The target is a type II toxin-antitoxin system RelE/ParE family toxin from Lactobacillaceae.

Target sequence: MHKYKIIMTRDAIDDLNDIRDYYLLHSTAESAQKVLGAIQHRIAQLADFPNSGSTPPSEWLAEHGYKMVISGNYATIYHLYGTEVYIFAVINIQQDYQKLFERRVQQ

Starting minibinder sequence: MSEEQKEVLEALKKYPGNPNKFQIFPMYYNGDPDDIWYAVAWPAKGSDFDEKGRPFLYDVVFLPKEDFEALLALV

Modelled complex:
């Protein structure tokens, strides 16, 4: 059985750390772990089901091969290269997450 | 030992206790507080590093708590 390798960009790692810091400041360590756990669990599933994500509503992201999955209030944006899953961003869906990510990629 | 466990063990030996390179994120698997896993991240093969020694790309593996702790005991 083939598992895809999961690779995270530094930006995606920073996104996860920012989410943790947000919940530590405004809630509890237990809440932070629960939210991060849901996000990470969905990412872990991509190793077995790399095509299970959706096409992003942004035409630019879709044309450039990005896919996304939703975990609660967060979108994880990823791309497939060979047998590897590249996690590029984890952004709150209530923000303009598609434009925020487009700006990151264009820099 | 699985290939993933071998990779984690090798990374543990290579990057001991360096938070800029080796990161561990505890998580509840499927939202269950009794099913604890670790997302374990270390520099991806071929990644460059920034001025702080942080890689631009991380390999990531997800292991149950018990499996990761067994690897720690080998280092």
């Amino acid at each position: 059985m083939h598992k895809y390798k999961i690779i995270m960009t530094r930006d995606a790692i920073d996104d996860l750390n920012d989410i943790r810091d947000y919940y530590l400041l405004h809630s509890t360590a237990e809440s932070a772990q629960k939210v991060l756990g849901a996000i990470q669990h969905r990412i872990a599933q991509l190793a077995d089901f790399p095509n299970s994500g959706s096409t992003p509503p942004s035409e630019w992201l879709a044309e450039h091969g990005y896919k996304m999955v939703i975990s609660g209030n967060y979108a994880t944006i990823y791309h497939l290269y060979g047998t590897e899953v590249y996690i590029f961003a984890v952004i709150n869906i209530q923000q303009d997450y598609q434009k925020l990510f487009e700006r990151r990629v264009q820099q | 030992m699985s290939e993933e466990q071998k990779e984690v063990l090798e990374a543990l030996k290579k990057y001991p206790g360096n938070p800029n390179k080796f990161q561990i994120f505890p998580m509840y698997y499927n939202g269950d507080p009794d099913d604890i896993w670790y997302a374990v991240a270390w520099p991806a093969k071929g990644s460059d590093f920034d001025e702080k020694g942080r890689p631009f790309l991380y390999d990531v593996v997800f292991l149950p708590k018990e499996d990761f702790e067994a690897l720690l005991a080998l280092v």

Every structure and binding outcome described here is a computed prediction, not a measurement.

## Step 1: N30S

Does the binder swap N30S weaken or strengthen binding to the target?

Prediction: Neither; it's steady. The loop asparagine rests against target H41, and serine hydrogen-bonds to that histidine instead, apparently an even trade. The starting design remains the baseline, the best design so far.

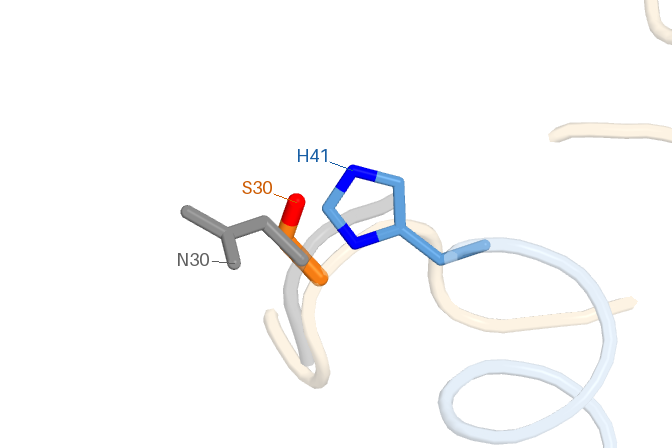
N30S beside target H41, with the old side chain gray, the new one orange and the target blue. Throughout, dashed lines are the polar contacts of just the one model drawn; the text goes by what most predictions agree on, which may be fewer bonds.

## Step 2: Y15F+P19K

If Y15F+P19K is made, does binding suffer?

Prediction: No, it holds steady. Position 15 in the binder's first helix and position 19 in a loop have no lasting target contact before or after, which probably explains the tolerance. Neither swap is kept.

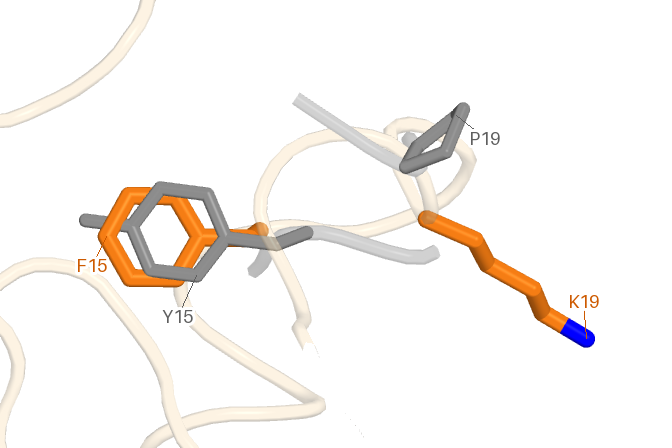
Y15F+P19K, with no target residue near enough to draw.

## Step 3: M27F

Is M27F deleterious to binding?

Prediction: No; it is advantageous. On the binder's first strand, phenylalanine lies against target G37, Q40 and H41, as methionine does. A flat ring may cover the helix surface left open by glycine, and binder Q23, F25 and N30 also gain contacts. M27F enters the baseline.

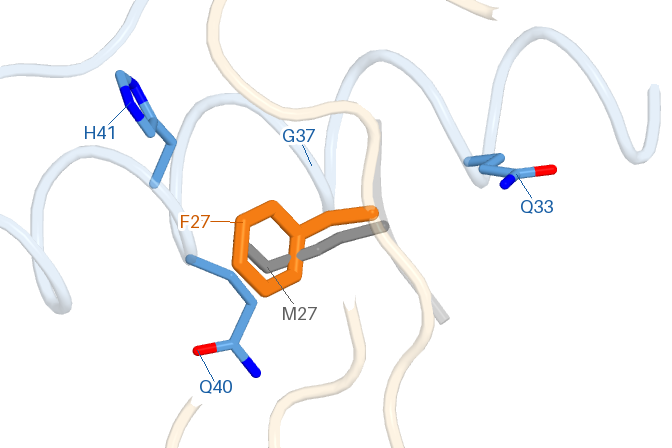
M27F with target Q33, G37, Q40 and H41.

## Step 4: Y28L+D59Y

Does Y28L+D59Y weaken or strengthen binding?

Prediction: Neither; it stays about level. Leucine retains the first strand's contact with target Q33. On the third strand, tyrosine gives up aspartate's salt bridge to target K5 but leans on both K5 and I7. Gains and losses may cancel, and the baseline stands.

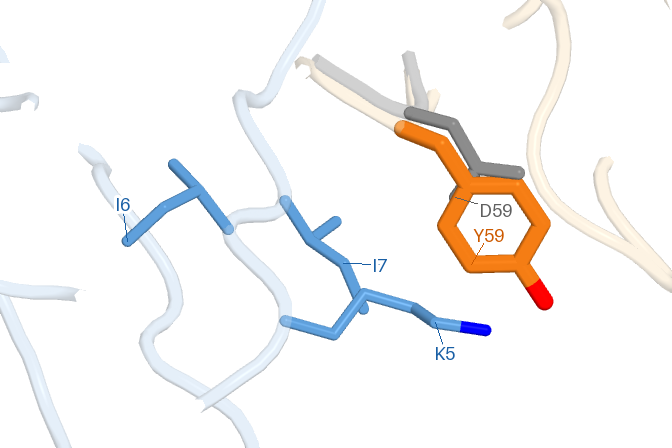
D59Y with target K5, I6 and I7.

## Step 5: P26K+F27M

With P26K+F27M, does binding suffer?

Prediction: No, it improves. Lysine settles against target Q33, which proline only grazes, while the restored methionine meets target L36, G37 and Q40. Binder Y28 gains a backbone hydrogen bond to target Q33, perhaps because removing proline frees the strand. Both swaps are kept. The baseline now differs from the start only by P26K, which points to that swap as the useful one.

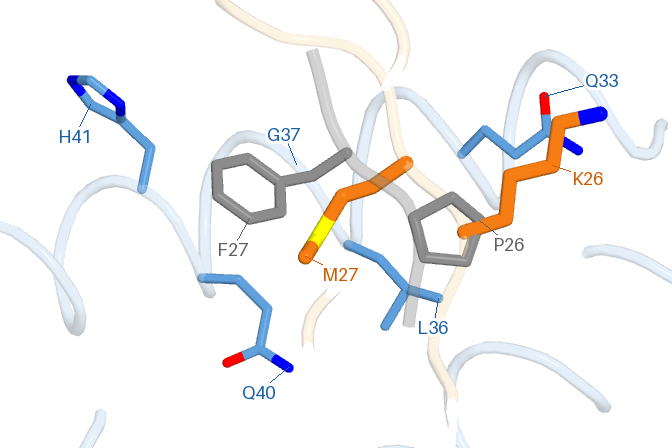
P26K+F27M with target Q33, L36, G37, Q40 and H41.

## Step 6: W37Q+V60W

Is W37Q+V60W deleterious to binding?

Prediction: No, it is neutral. Position 37 on the second strand has no stable target contact either way. Tryptophan at 60 spreads across target I6, M8, Q40, I43 and A44, but valine's backbone hydrogen bond to target I6 disappears. The extra surface may only offset poorer strand pairing, and neither swap is kept.

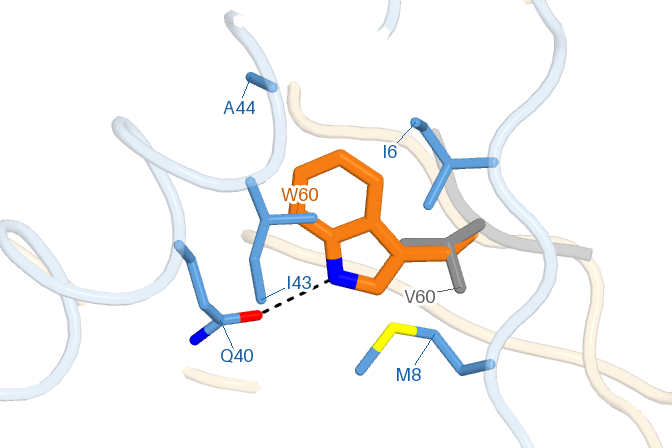
V60W with target I6, M8, Q40, I43 and A44.

## Step 7: A41L+R54E

Does A41L+R54E weaken or strengthen binding?

Prediction: It weakens it greatly. Glutamate at loop position 54 gains a backbone hydrogen bond with target R10 but loses arginine's salt bridge to target D14. Leucine reaches target M8 and I13 from the second strand, while binder Q23 and F25 lose contacts. Either charge reversal or crowding could be responsible, and both swaps are dropped.

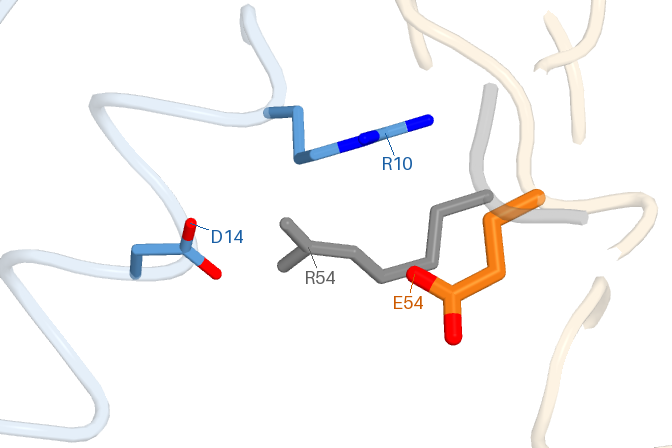
R54E with target R10 and D14.

## Step 8: W37L

If W37L is made, does binding suffer?

Prediction: Yes, it suffers. Neither side chain consistently touches the target, so the contacts do not explain this. Since glutamine is tolerated here alongside V60W, tryptophan does not appear indispensable, but the baseline keeps it.

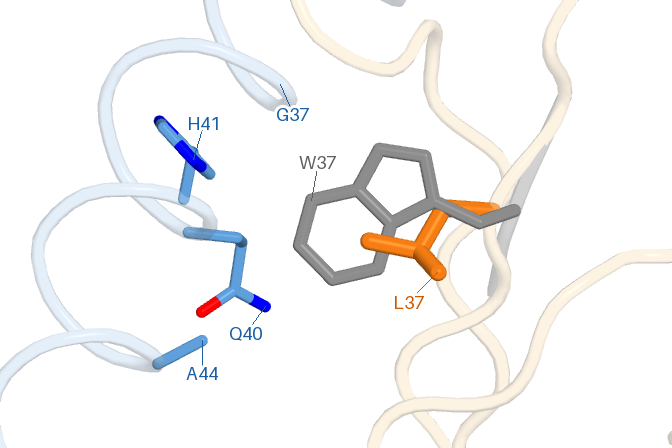
W37L with target G37, Q40, H41 and A44.

## Step 9: F25Y

Is F25Y deleterious to binding?

Prediction: Yes, deleterious. This first-strand phenylalanine nestles among target I13, L16 and N17. Tyrosine exchanges that fit for a hydrogen bond to N17, and binder Y28 loses its backbone bond to target Q33. The hydroxyl seems poorly suited to this largely nonpolar patch, and F25 stays.

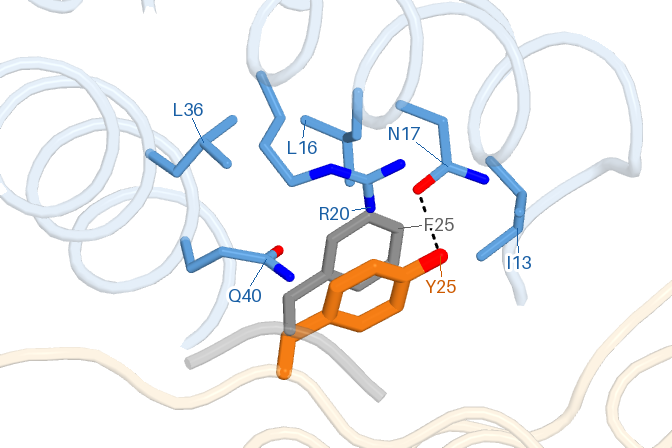
F25Y with target I13, L16, N17, R20, L36 and Q40.

## Step 10: L57D+D59R

Does L57D+D59R weaken or strengthen binding?

Prediction: Neither; it's steady. Third-strand L57 covers target I7, T9 and Y86, whereas aspartate reaches only I7. Arginine at 59 adds contact with target I7 and a hydrogen bond to the backbone of target I6, possibly compensating. The baseline is unchanged.

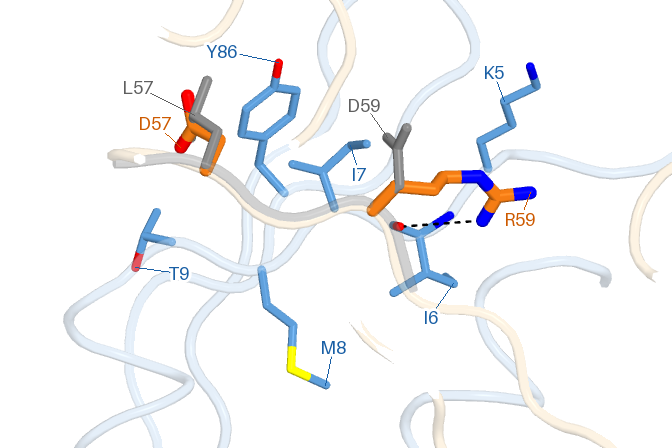
L57D+D59R with target K5 through T9 and Y86.

## Step 11: D48E+D59R

With D48E+D59R, does binding suffer?

Prediction: No, it improves. Arginine again lies along target K5 and I7 and bonds to the I6 backbone, despite sharing K5's positive charge. Binder A44 and F62 gain contacts, though binder E7 loses its salt bridge to target K5. Loop position 48 stays off the interface, making arginine the likelier contributor, but neither swap is tested alone. Both join the baseline.

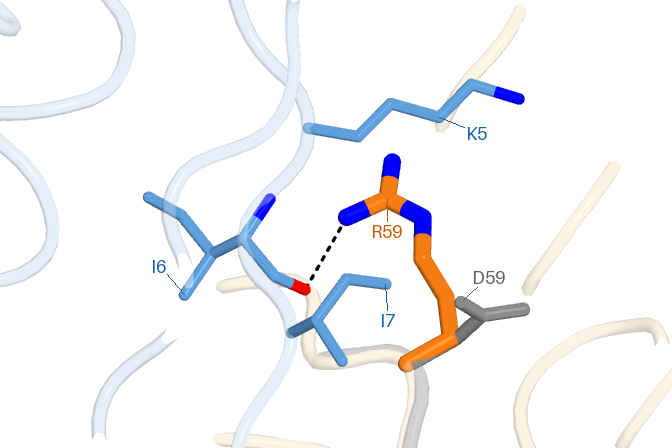
D59R with target K5, I6 and I7.

## Step 12: P33Y+A39N

Is P33Y+A39N deleterious to binding?

Prediction: Yes, it is. The loop tyrosine forms a new hydrogen bond to target E30, and the second-strand asparagine forms one to target Q40, which alanine only brushes. However, binder Q23 and F62 lose contact with target I13 and I6, respectively. The polar bonds may not repay the lost packing, and the pair is discarded.

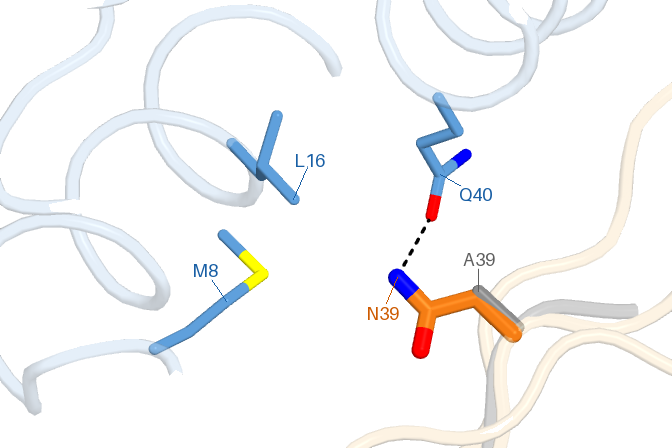
A39N with target M8, L16 and Q40.

## Step 13: A39N

Does A39N alone weaken or strengthen binding?

Prediction: It weakens it. Asparagine presses against target Q40, while binder Q23, F25 and K26 slip from target I13, L16 and Q33, respectively. The larger polar side chain may disturb the first strand's seating, which could also account for step 12. A39 stays.

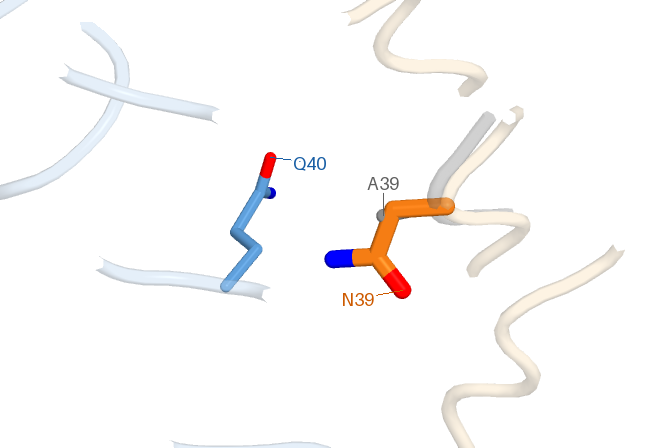
A39N beside target Q40.

## Step 14: P16L+Y29I

If P16L+Y29I is made, does binding suffer?

Prediction: No, it improves. Both positions lie in loops. Isoleucine stays against target H41 without tyrosine's hydrogen bond, and position 16 has no regular target contact either way. Binder F25 now also reaches target L36, suggesting a snugger nonpolar fit, though neither swap can take sole credit. Both enter the baseline.

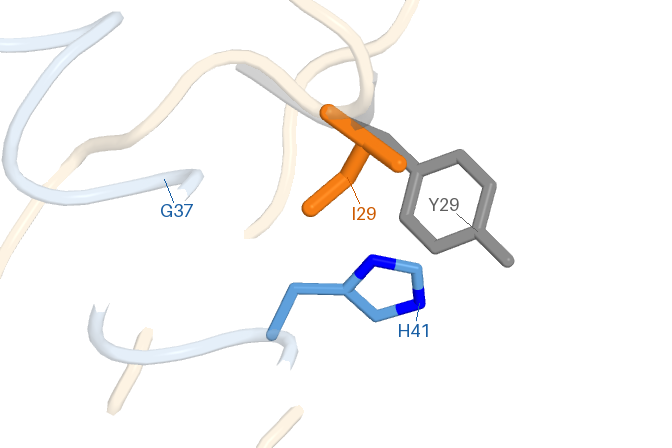
Y29I with target G37 and H41.

## Step 15: F25V+D50Q

Is F25V+D50Q deleterious to binding?

Prediction: Yes, deleterious. Valine gives up phenylalanine's seat on target I13, L16, N17 and L36 and merely skims the surface. Glutamine at loop position 50 loses the salt bridge to target R10. Either loss could matter, and the baseline stands.

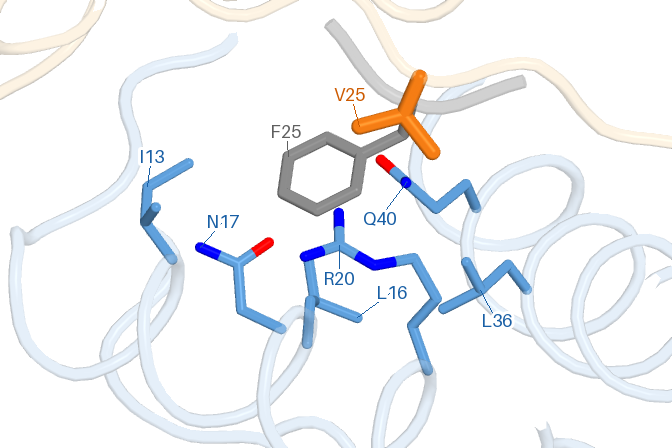
F25V with target I13, L16, N17, R20, L36 and Q40.

## Step 16: Q23R+R59A

Does Q23R+R59A weaken or strengthen binding?

Prediction: It weakens it. First-strand Q23 touches target I13 and hydrogen-bonds to target N17, whereas arginine hardly engages either. Alanine at 59 seems too short to lie along target K5 and I7. Binder F25 also loses contacts. The two swaps' effects cannot be separated, and neither is kept.

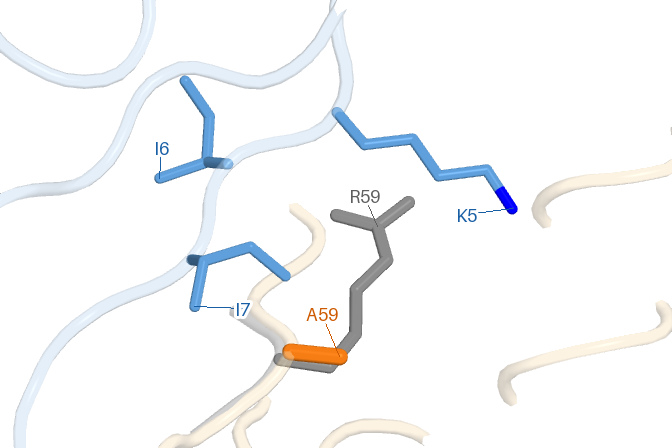
R59A with target K5, I6 and I7.

## Step 17: F25L+A44G

With F25L+A44G, does binding suffer?

Prediction: Yes, severely. Leucine meets target R20 instead of phenylalanine's patch around target I13 and L16, and the loop glycine loses alanine's contact with target I7. Hydrophobicity alone may be insufficient at 25, although glycine could also loosen its loop. Both swaps are dropped.

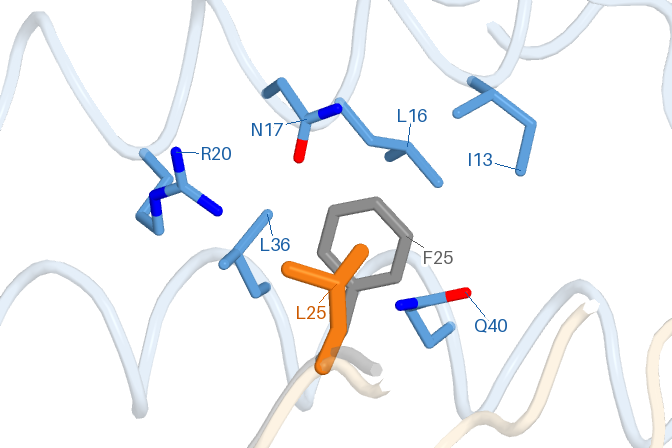
F25L with target I13, L16, N17, R20, L36 and Q40.

## Step 18: K26S+P55W

Is K26S+P55W deleterious to binding?

Prediction: Yes, highly so. Serine replaces lysine's packing against target Q33 with a hydrogen bond, and binder F25 and M27 both lose target L36. Tryptophan, like proline, scarcely reaches target R10. A shifted first strand or a distorted loop at 55 could explain the drop, and neither swap is kept.

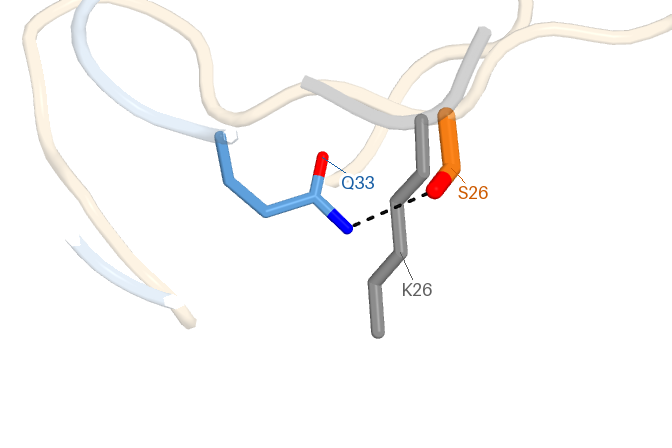
K26S beside target Q33.

## The resulting design

The best design is the baseline from step 14. It carries P16L+P26K+Y29I+D48E+D59R and is predicted to bind far better than the start, with a confidently modelled interface.

Final sequence: MSEEQKEVLEALKKYLGNPNKFQIFKMYINGDPDDIWYAVAWPAKGSEFDEKGRPFLYRVVFLPKEDFEALLALV

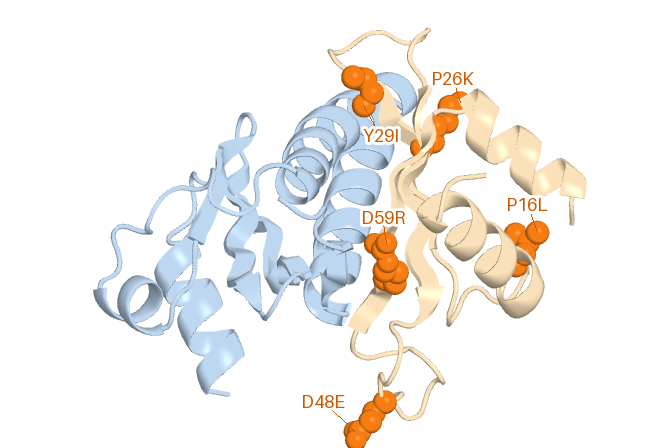
The final complex, with the target pale blue, the binder pale orange and side chains that differ from the start as orange spheres.

## What does this target want from a binder?

The predictions favor backbone pairing between binder F56, Y58 and V60 and target R10, M8 and I6. Around it, they favor nonpolar cover from binder L57 and F62, and arginine lying along the target strand at 59. Binder D50 and R54 supply opposite charges for target R10 and D14.

Against the target's helices, the clearest preference is phenylalanine at binder position 25, since every variant replacing it fares worse. The favored design supports it with a hydrogen-bonding glutamine at 23, lysine rather than proline at 26, nonpolar side chains at 27 and 29, and a backbone bond from 28 to target Q33.

The predictions argue against F25Y, W37L and A39N individually. With less certainty, because those swaps come in pairs, they also discourage breaking the salt bridges at binder 50 and 54 or adding bulk at 41 and 55. A new hydrogen bond is not expected to help when it costs the surrounding nonpolar fit.